User: The target is a DoxX family protein from Lysobacter: MERNAGWLAGRVLVASVFIAMGSYRLLAWAGGEAIGSAAVIASTAELLLGLAMAAGWQLRWTATLAAVAMLVDALVSHPFWSFEGAQRGAQLLHFMKNVSIIGGLLLLAFANRHRHH
The starting design is a 67-residue minibinder: DGRGTIAATILTTSGIWLARALTKEILEDAGYSDEEVEEGVEEVTEILEKAKAKILKIARKIDAAQQ

The two are predicted to dock like this:
Amino acid sequence: MERNAGWLAGRVLVASVFIAMGSYRLLAWAGGEAIGSAAVIASTAELLLGLAMAAGWQLRWTATLAAVAMLVDALVSHPFWSFEGAQRGAQLLHFMKNVSIIGGLLLLAFANRHRHH
Amino acid sequence: DGRGTIAATILTTSGIWLARALTKEILEDAGYSDEEVEEGVEEVTEILEKAKAKILKIARKIDAAQQ
């Protein structure tokens, strides 16, 4: 009981960033924001990936894919090495938040791998 | 344009799928039998399907009011 509740809560919380960001962009598009169809598809995929992880569906693969997506996002969106002064520090913070989330996602993926026997 | 209906459909359909999965896991972890789990999941689904229908009606009305 205690392990299951904490596991569920942690899994849902780690997935929450994907659910929230995918939902946000999808709803912005629905409200009339001019974003391209590729961005709509990517936001929907992000939402569905987060929902799959929260549900625990194929968690080994979904959490690993999410970790890869977070790494790509860190490199593309938060290239702190390309900024100077206060902006470099801000971008480094965002980059390291992505790295921290990647750590959580890998823990989720590896926890399921130990079910072998 | 239809954007609101598309977004509402994605969110409600995927949300119901998640709600079913979480309800199942919670009931199984609580020790309910497979039959009791299935009954509970379907009860939650029924409630959420009714809410989905209302949300989609609202989304279609908003889309129709769009210039």
Where do they meet?

Expert: The binder's first helix lies across a largely hydrophobic, helical surface, running from target W29 and A30 past L47, L51 and A55 to L8 and R11. All structures and outcomes here are computed, and none is measured.

User: What does E25S do to the binder?

Expert: E25 forms a salt bridge with target R11. With serine, predicted affinity is much lower, and no reliable binding pose emerges. Serine is probably too short and lacks the charge to pair with arginine.

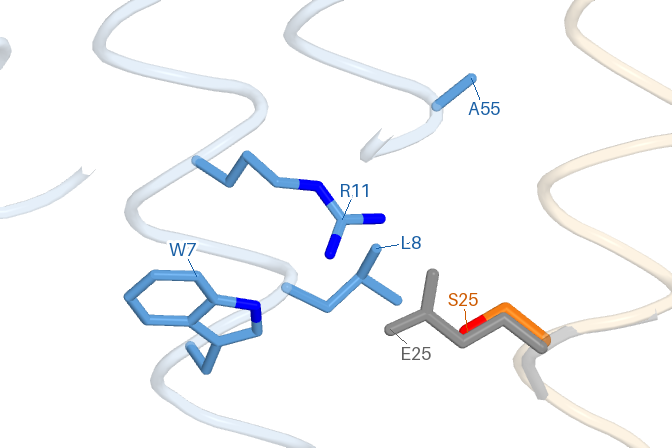
E25S near target L8 and R11, with the old side chain gray, the new one orange and target residues blue. Throughout, dashed lines are the polar contacts of just the one model drawn; the description keeps to bonds found in a majority of the models.

User: What about L11F+L22V?

Expert: L11 rests against target L27 and L47, while L22 grazes L8, R11, V12 and A54. The pair is predicted to destabilize the complex, leaving its arrangement uncertain. Phenylalanine may be too bulky, but valine could also contribute.

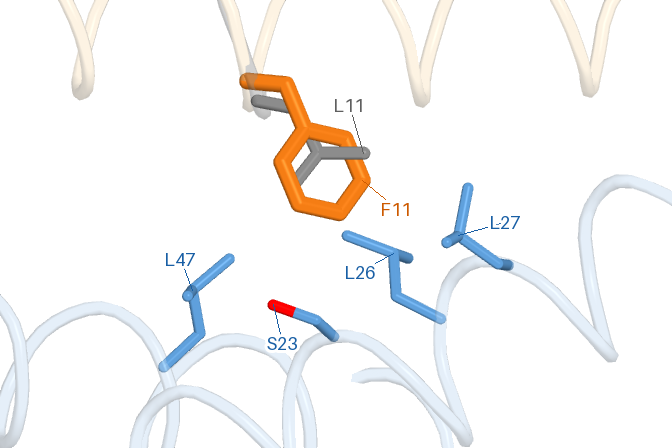
L11F near target L27 and L47.

User: And S14G+L48G?

Expert: S14 brushes target L47, L48 and L51; the binder's own L48 makes no lasting contact. Predicted affinity is higher, so this becomes the parent sequence, the best so far, on which trials build. Binder W17 gains target L51, while I10 loses T44. Removing a hydroxyl beside leucines may allow a closer fit, though neither substitution is tested alone.

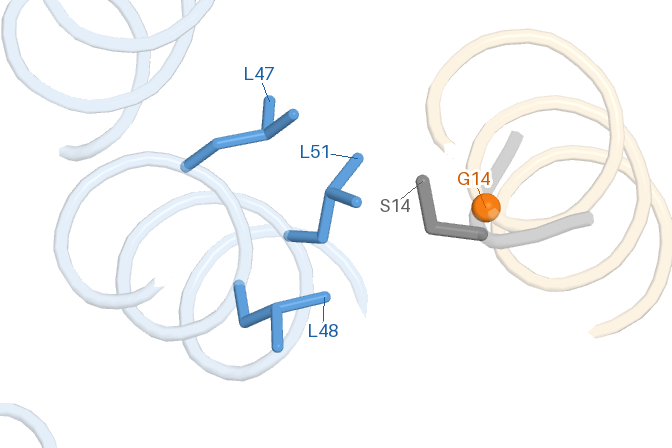
S14G near target L47, L48 and L51.

User: What happens with G4A?

Expert: G4 only skims target A30. Alanine is predicted to stabilize the complex and is carried forward. It also just skims A30, but binder I10 regains target T44. Alanine may steady the helix while adding little bulk.

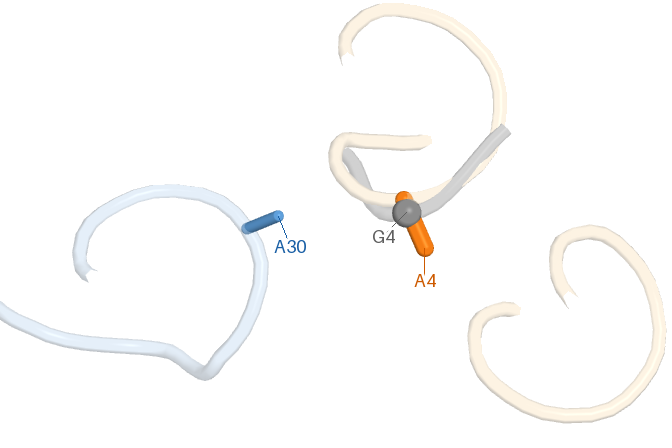
G4A beside target A30.

User: How does I10S+E25I fare?

Expert: I10 lies against target L26 and T44, and E25 pairs with R11. Predicted affinity is far lower, with no dependable pose. Losing the salt bridge could suffice, so serine's share is unknown.

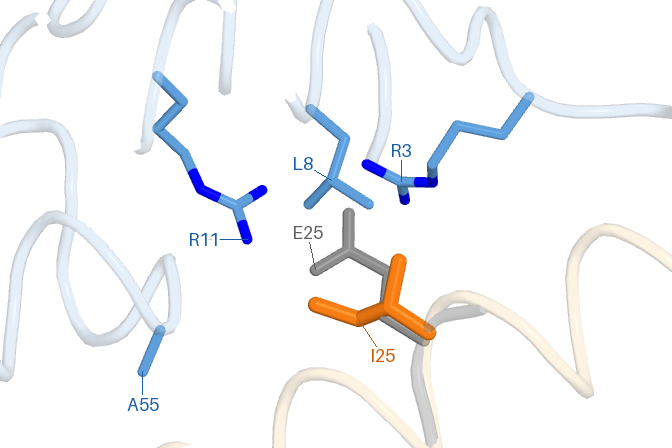
E25I laid onto the earlier design's pose, near target L8 and R11.

User: And I6D?

Expert: I6 leans on target W29. Aspartate is predicted to destabilize the complex greatly, and the binder finds no convincing position. A carboxylate likely suits that aromatic surface poorly.

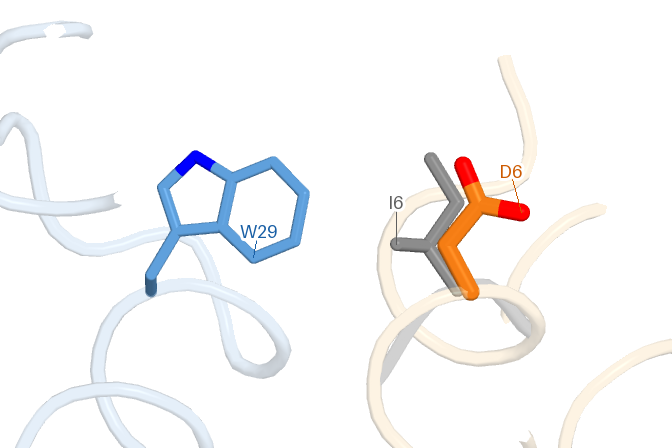
I6D laid onto the earlier design's pose, beside target W29.

User: What about L18F+E25L?

Expert: L18 nestles among target L51, A54 and A55, while E25 holds R11. Predicted affinity is much lower, and the pose is unresolved. Leucine cannot form the salt bridge, which may obscure any effect of phenylalanine.

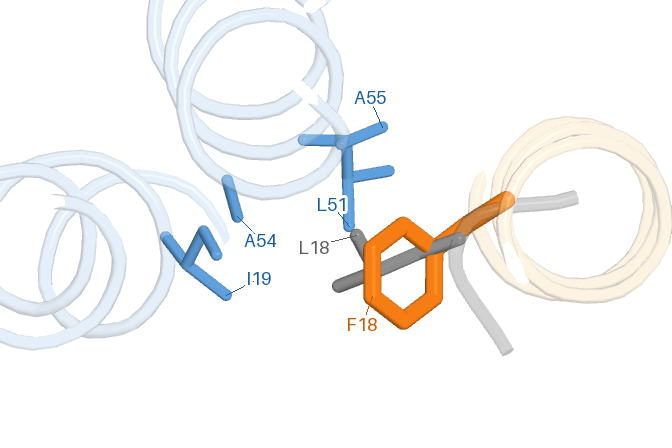
L18F near target L51, A54 and A55.

User: What does G14A+W17F do?

Expert: G14 grazes target L51, and W17 spans L51, A52, A55 and W57. Together the substitutions are predicted to destabilize the complex severely. Binder A14 now presses on L51, but F17 keeps only A55, and binder L11 loses target L47. The smaller ring may cover too little, or the added methyl may push the helix away.

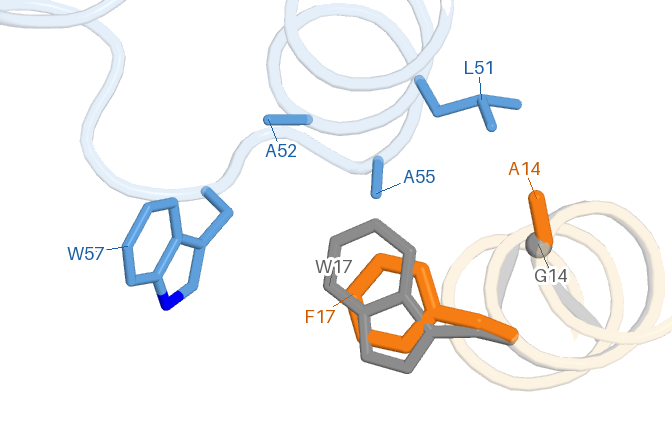
G14A+W17F near target L51, A52, A55 and W57.

User: And W17H+L22I?

Expert: W17 covers that same patch, and L22 lightly meets target L8, R11, V12 and A54. Predicted affinity is far lower. I22 settles against L8, but H17 holds no persistent contact. Histidine is probably too small and polar here, although the two effects cannot be separated.

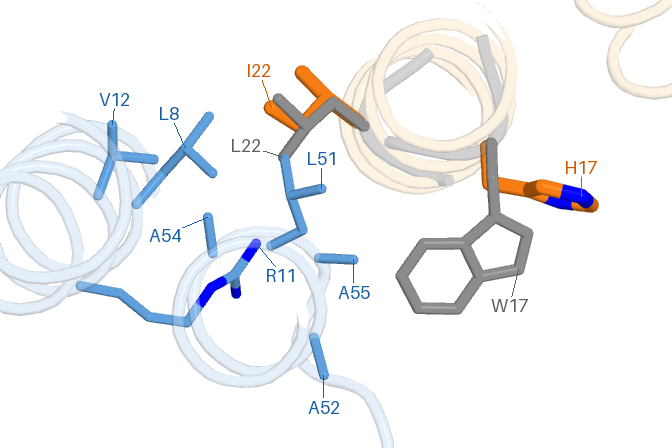
W17H+L22I near target L8, V12, L51 and A55.

User: What happens with A51P?

Expert: Binder A51, in the second helix, has no regular contact with the target. Predicted affinity is essentially unchanged, and the parent sequence stays. Proline makes no contact either, and I10 loses target T44. Distance from the interface may explain the tolerance.

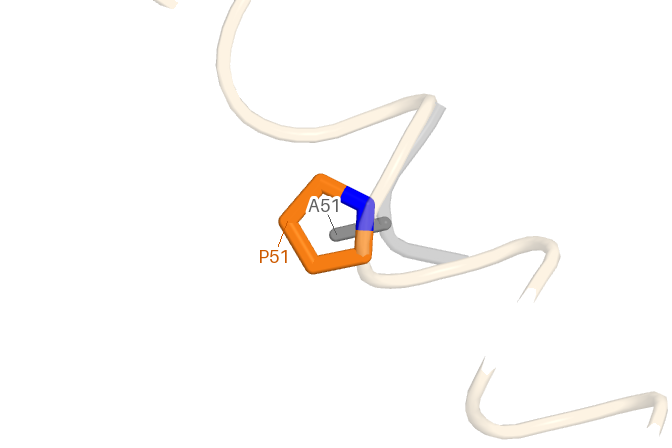
A51P, with no target residue close enough to draw.

User: How about L18F+E25N?

Expert: L18 contacts target L51, A54 and A55, and E25 pairs with R11. This combination is predicted to destabilize the complex substantially. F18 keeps all three neighbors, while N25 trades the salt bridge for a hydrogen bond to the A55 backbone, and binder A21 loses A55. A neutral amide seems a poor replacement for the charge, though phenylalanine may share the cost.

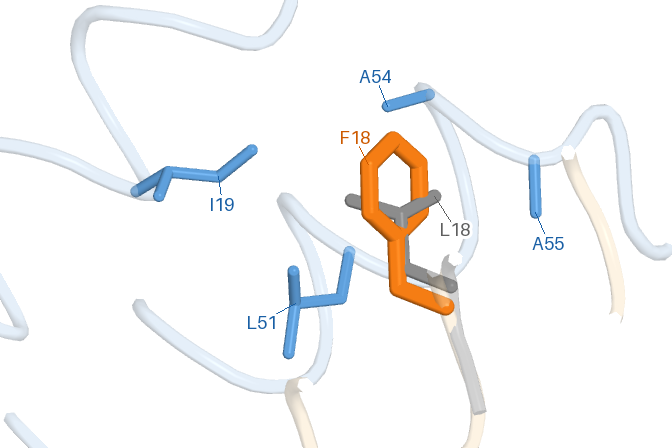
L18F near target I19, L51, A54 and A55.

User: And A21P?

Expert: A21 sits against target A55. With proline, predicted affinity is much lower. P21 still touches A55, so the contacts don't explain it. Proline may distort the helix between W17 and E25.

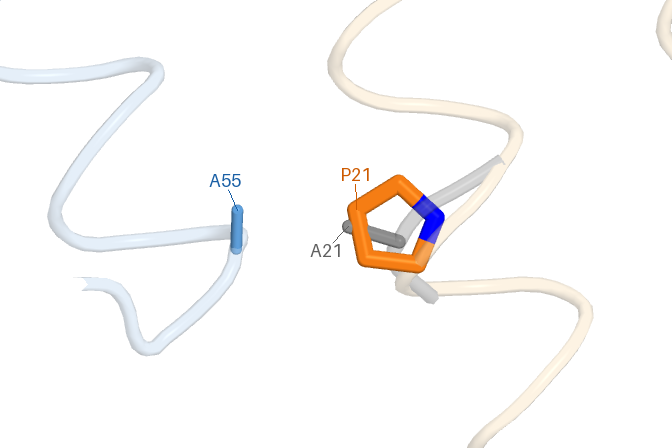
A21P beside target A55.

User: What does I6F+L18V do?

Expert: I6 touches target W29, and L18 touches L51, A54 and A55. The pair is predicted to stabilize the complex and joins the parent sequence. F6 reaches both W29 and T44, while V18 keeps leucine's partners. Binder I10 shifts from target L26 and T44 to L47, binder L22 gains V12, and binder L11 loses S23. A broader ring and a shorter branch may seat the helix better, but neither can be credited alone.

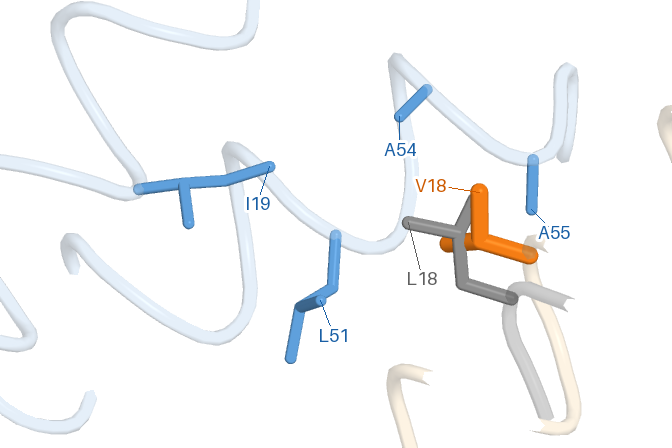
L18V near target L51, A54 and A55.

User: What about A4L+V18Y?

Expert: A4 skims target A30, and V18 fits among L51, A54 and A55. Predicted affinity is far lower, with no trustworthy pose. Both side chains grow, and either could crowd the interface.

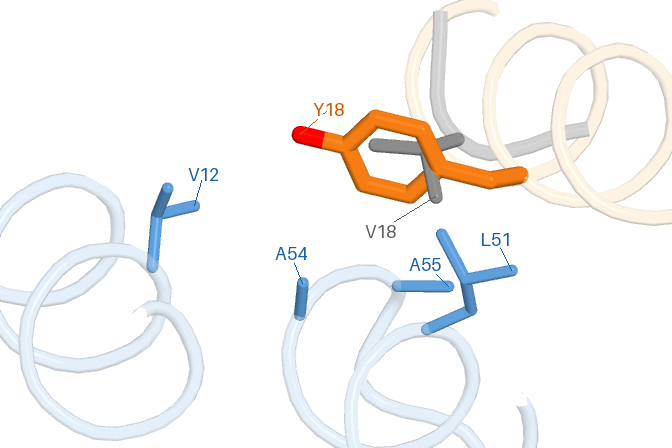
V18Y near target V12, L51, A54 and A55.

User: And Y32F+E43R?

Expert: Neither Y32, in the binder's loop, nor E43, in its second helix, consistently touches the target. Predicted affinity stays about level, and the pair is not kept. The new residues also make no lasting contact, which likely explains it.

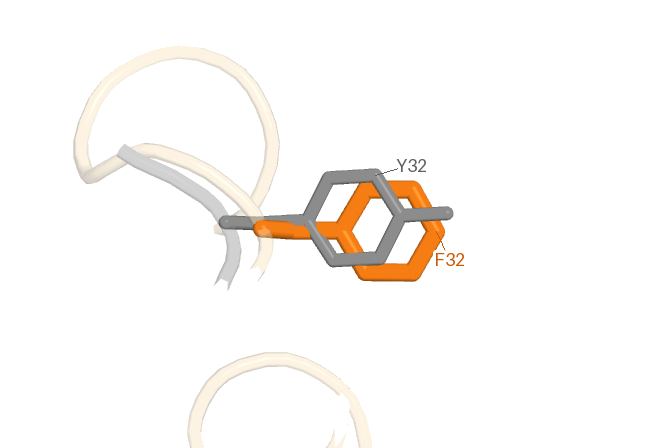
Y32F, with no target residue close enough to draw.

User: How does T13D+Q66L fare?

Expert: T13 has no stable contact, while Q66 hydrogen-bonds to the backbone of target A30. The pair is predicted to leave stability about the same, so the parent sequence stands. D13 remains unengaged, and L66 rests on target G31. That contact may offset the lost bond, or the bond may matter little.

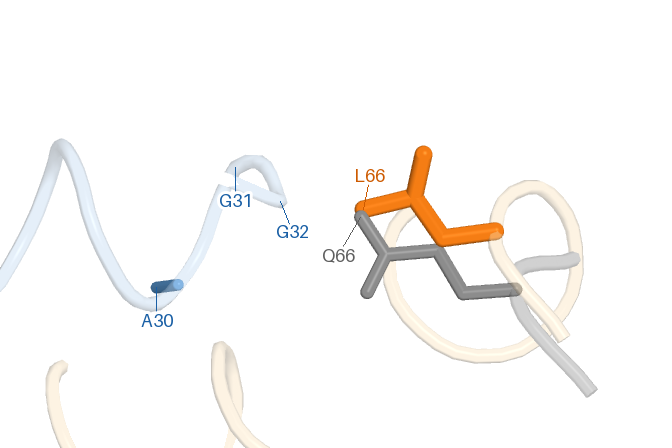
Q66L near target A30, G31 and G32.

User: What happens with V18A?

Expert: V18 contacts target L51, A54 and A55. Alanine is predicted to destabilize the complex. It only grazes L51 and A55, and binder W17 loses L51, although L22 gains A54. A methyl group probably leaves this space underfilled.

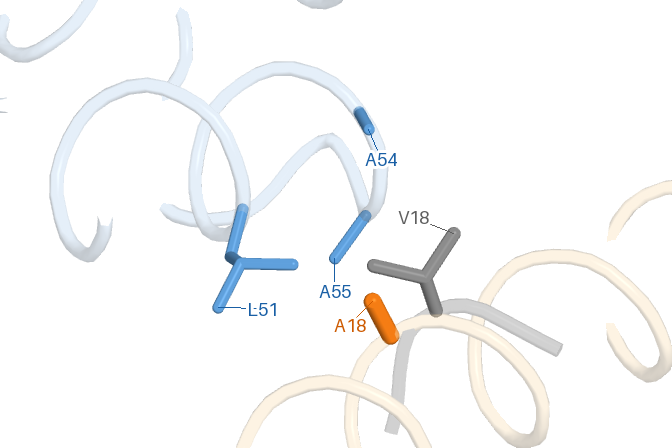
V18A near target L51, A54 and A55.

User: Which design is best overall, and what does this target want?

Expert: The best carries G4A+I6F+S14G+L18V+L48G: DGRATFAATILTTGGIWVARALTKEILEDAGYSDEEVEEGVEEVTEIGEKAKAKILKIARKIDAAQQ
Its predicted affinity is much higher than the starting design's, and its interface is modelled with confidence.

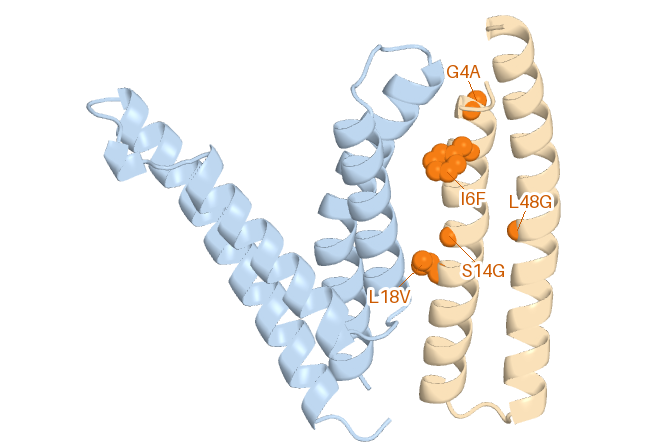
The final complex, with the target pale blue, the binder pale orange and side chains that differ from the start as orange spheres.

The predictions favor a hydrophobic helical face with one acidic anchor, binder E25, paired with target R11. They favor a hydrophobic residue such as phenylalanine at binder position 6 against target W29, and a medium aliphatic one such as valine at 18 against L51, A54 and A55. Tryptophan at 17, reaching target W57, and glycine at 14 also appear favored, though both are changed only alongside other positions. Alanine suits binder positions 4 and 21.

Binder I10 and L11 cover target L47, and binder R3, never varied, hydrogen-bonds to the backbone of target W29 and E33. The loop and second-helix positions tried appear tolerant.

The predictions argue against removing the charge at binder position 25, placing aspartate at 6 or proline at 21, and shrinking 18 to alanine. Aromatic rings at 11 and 18 are also suspect, on evidence from paired substitutions only.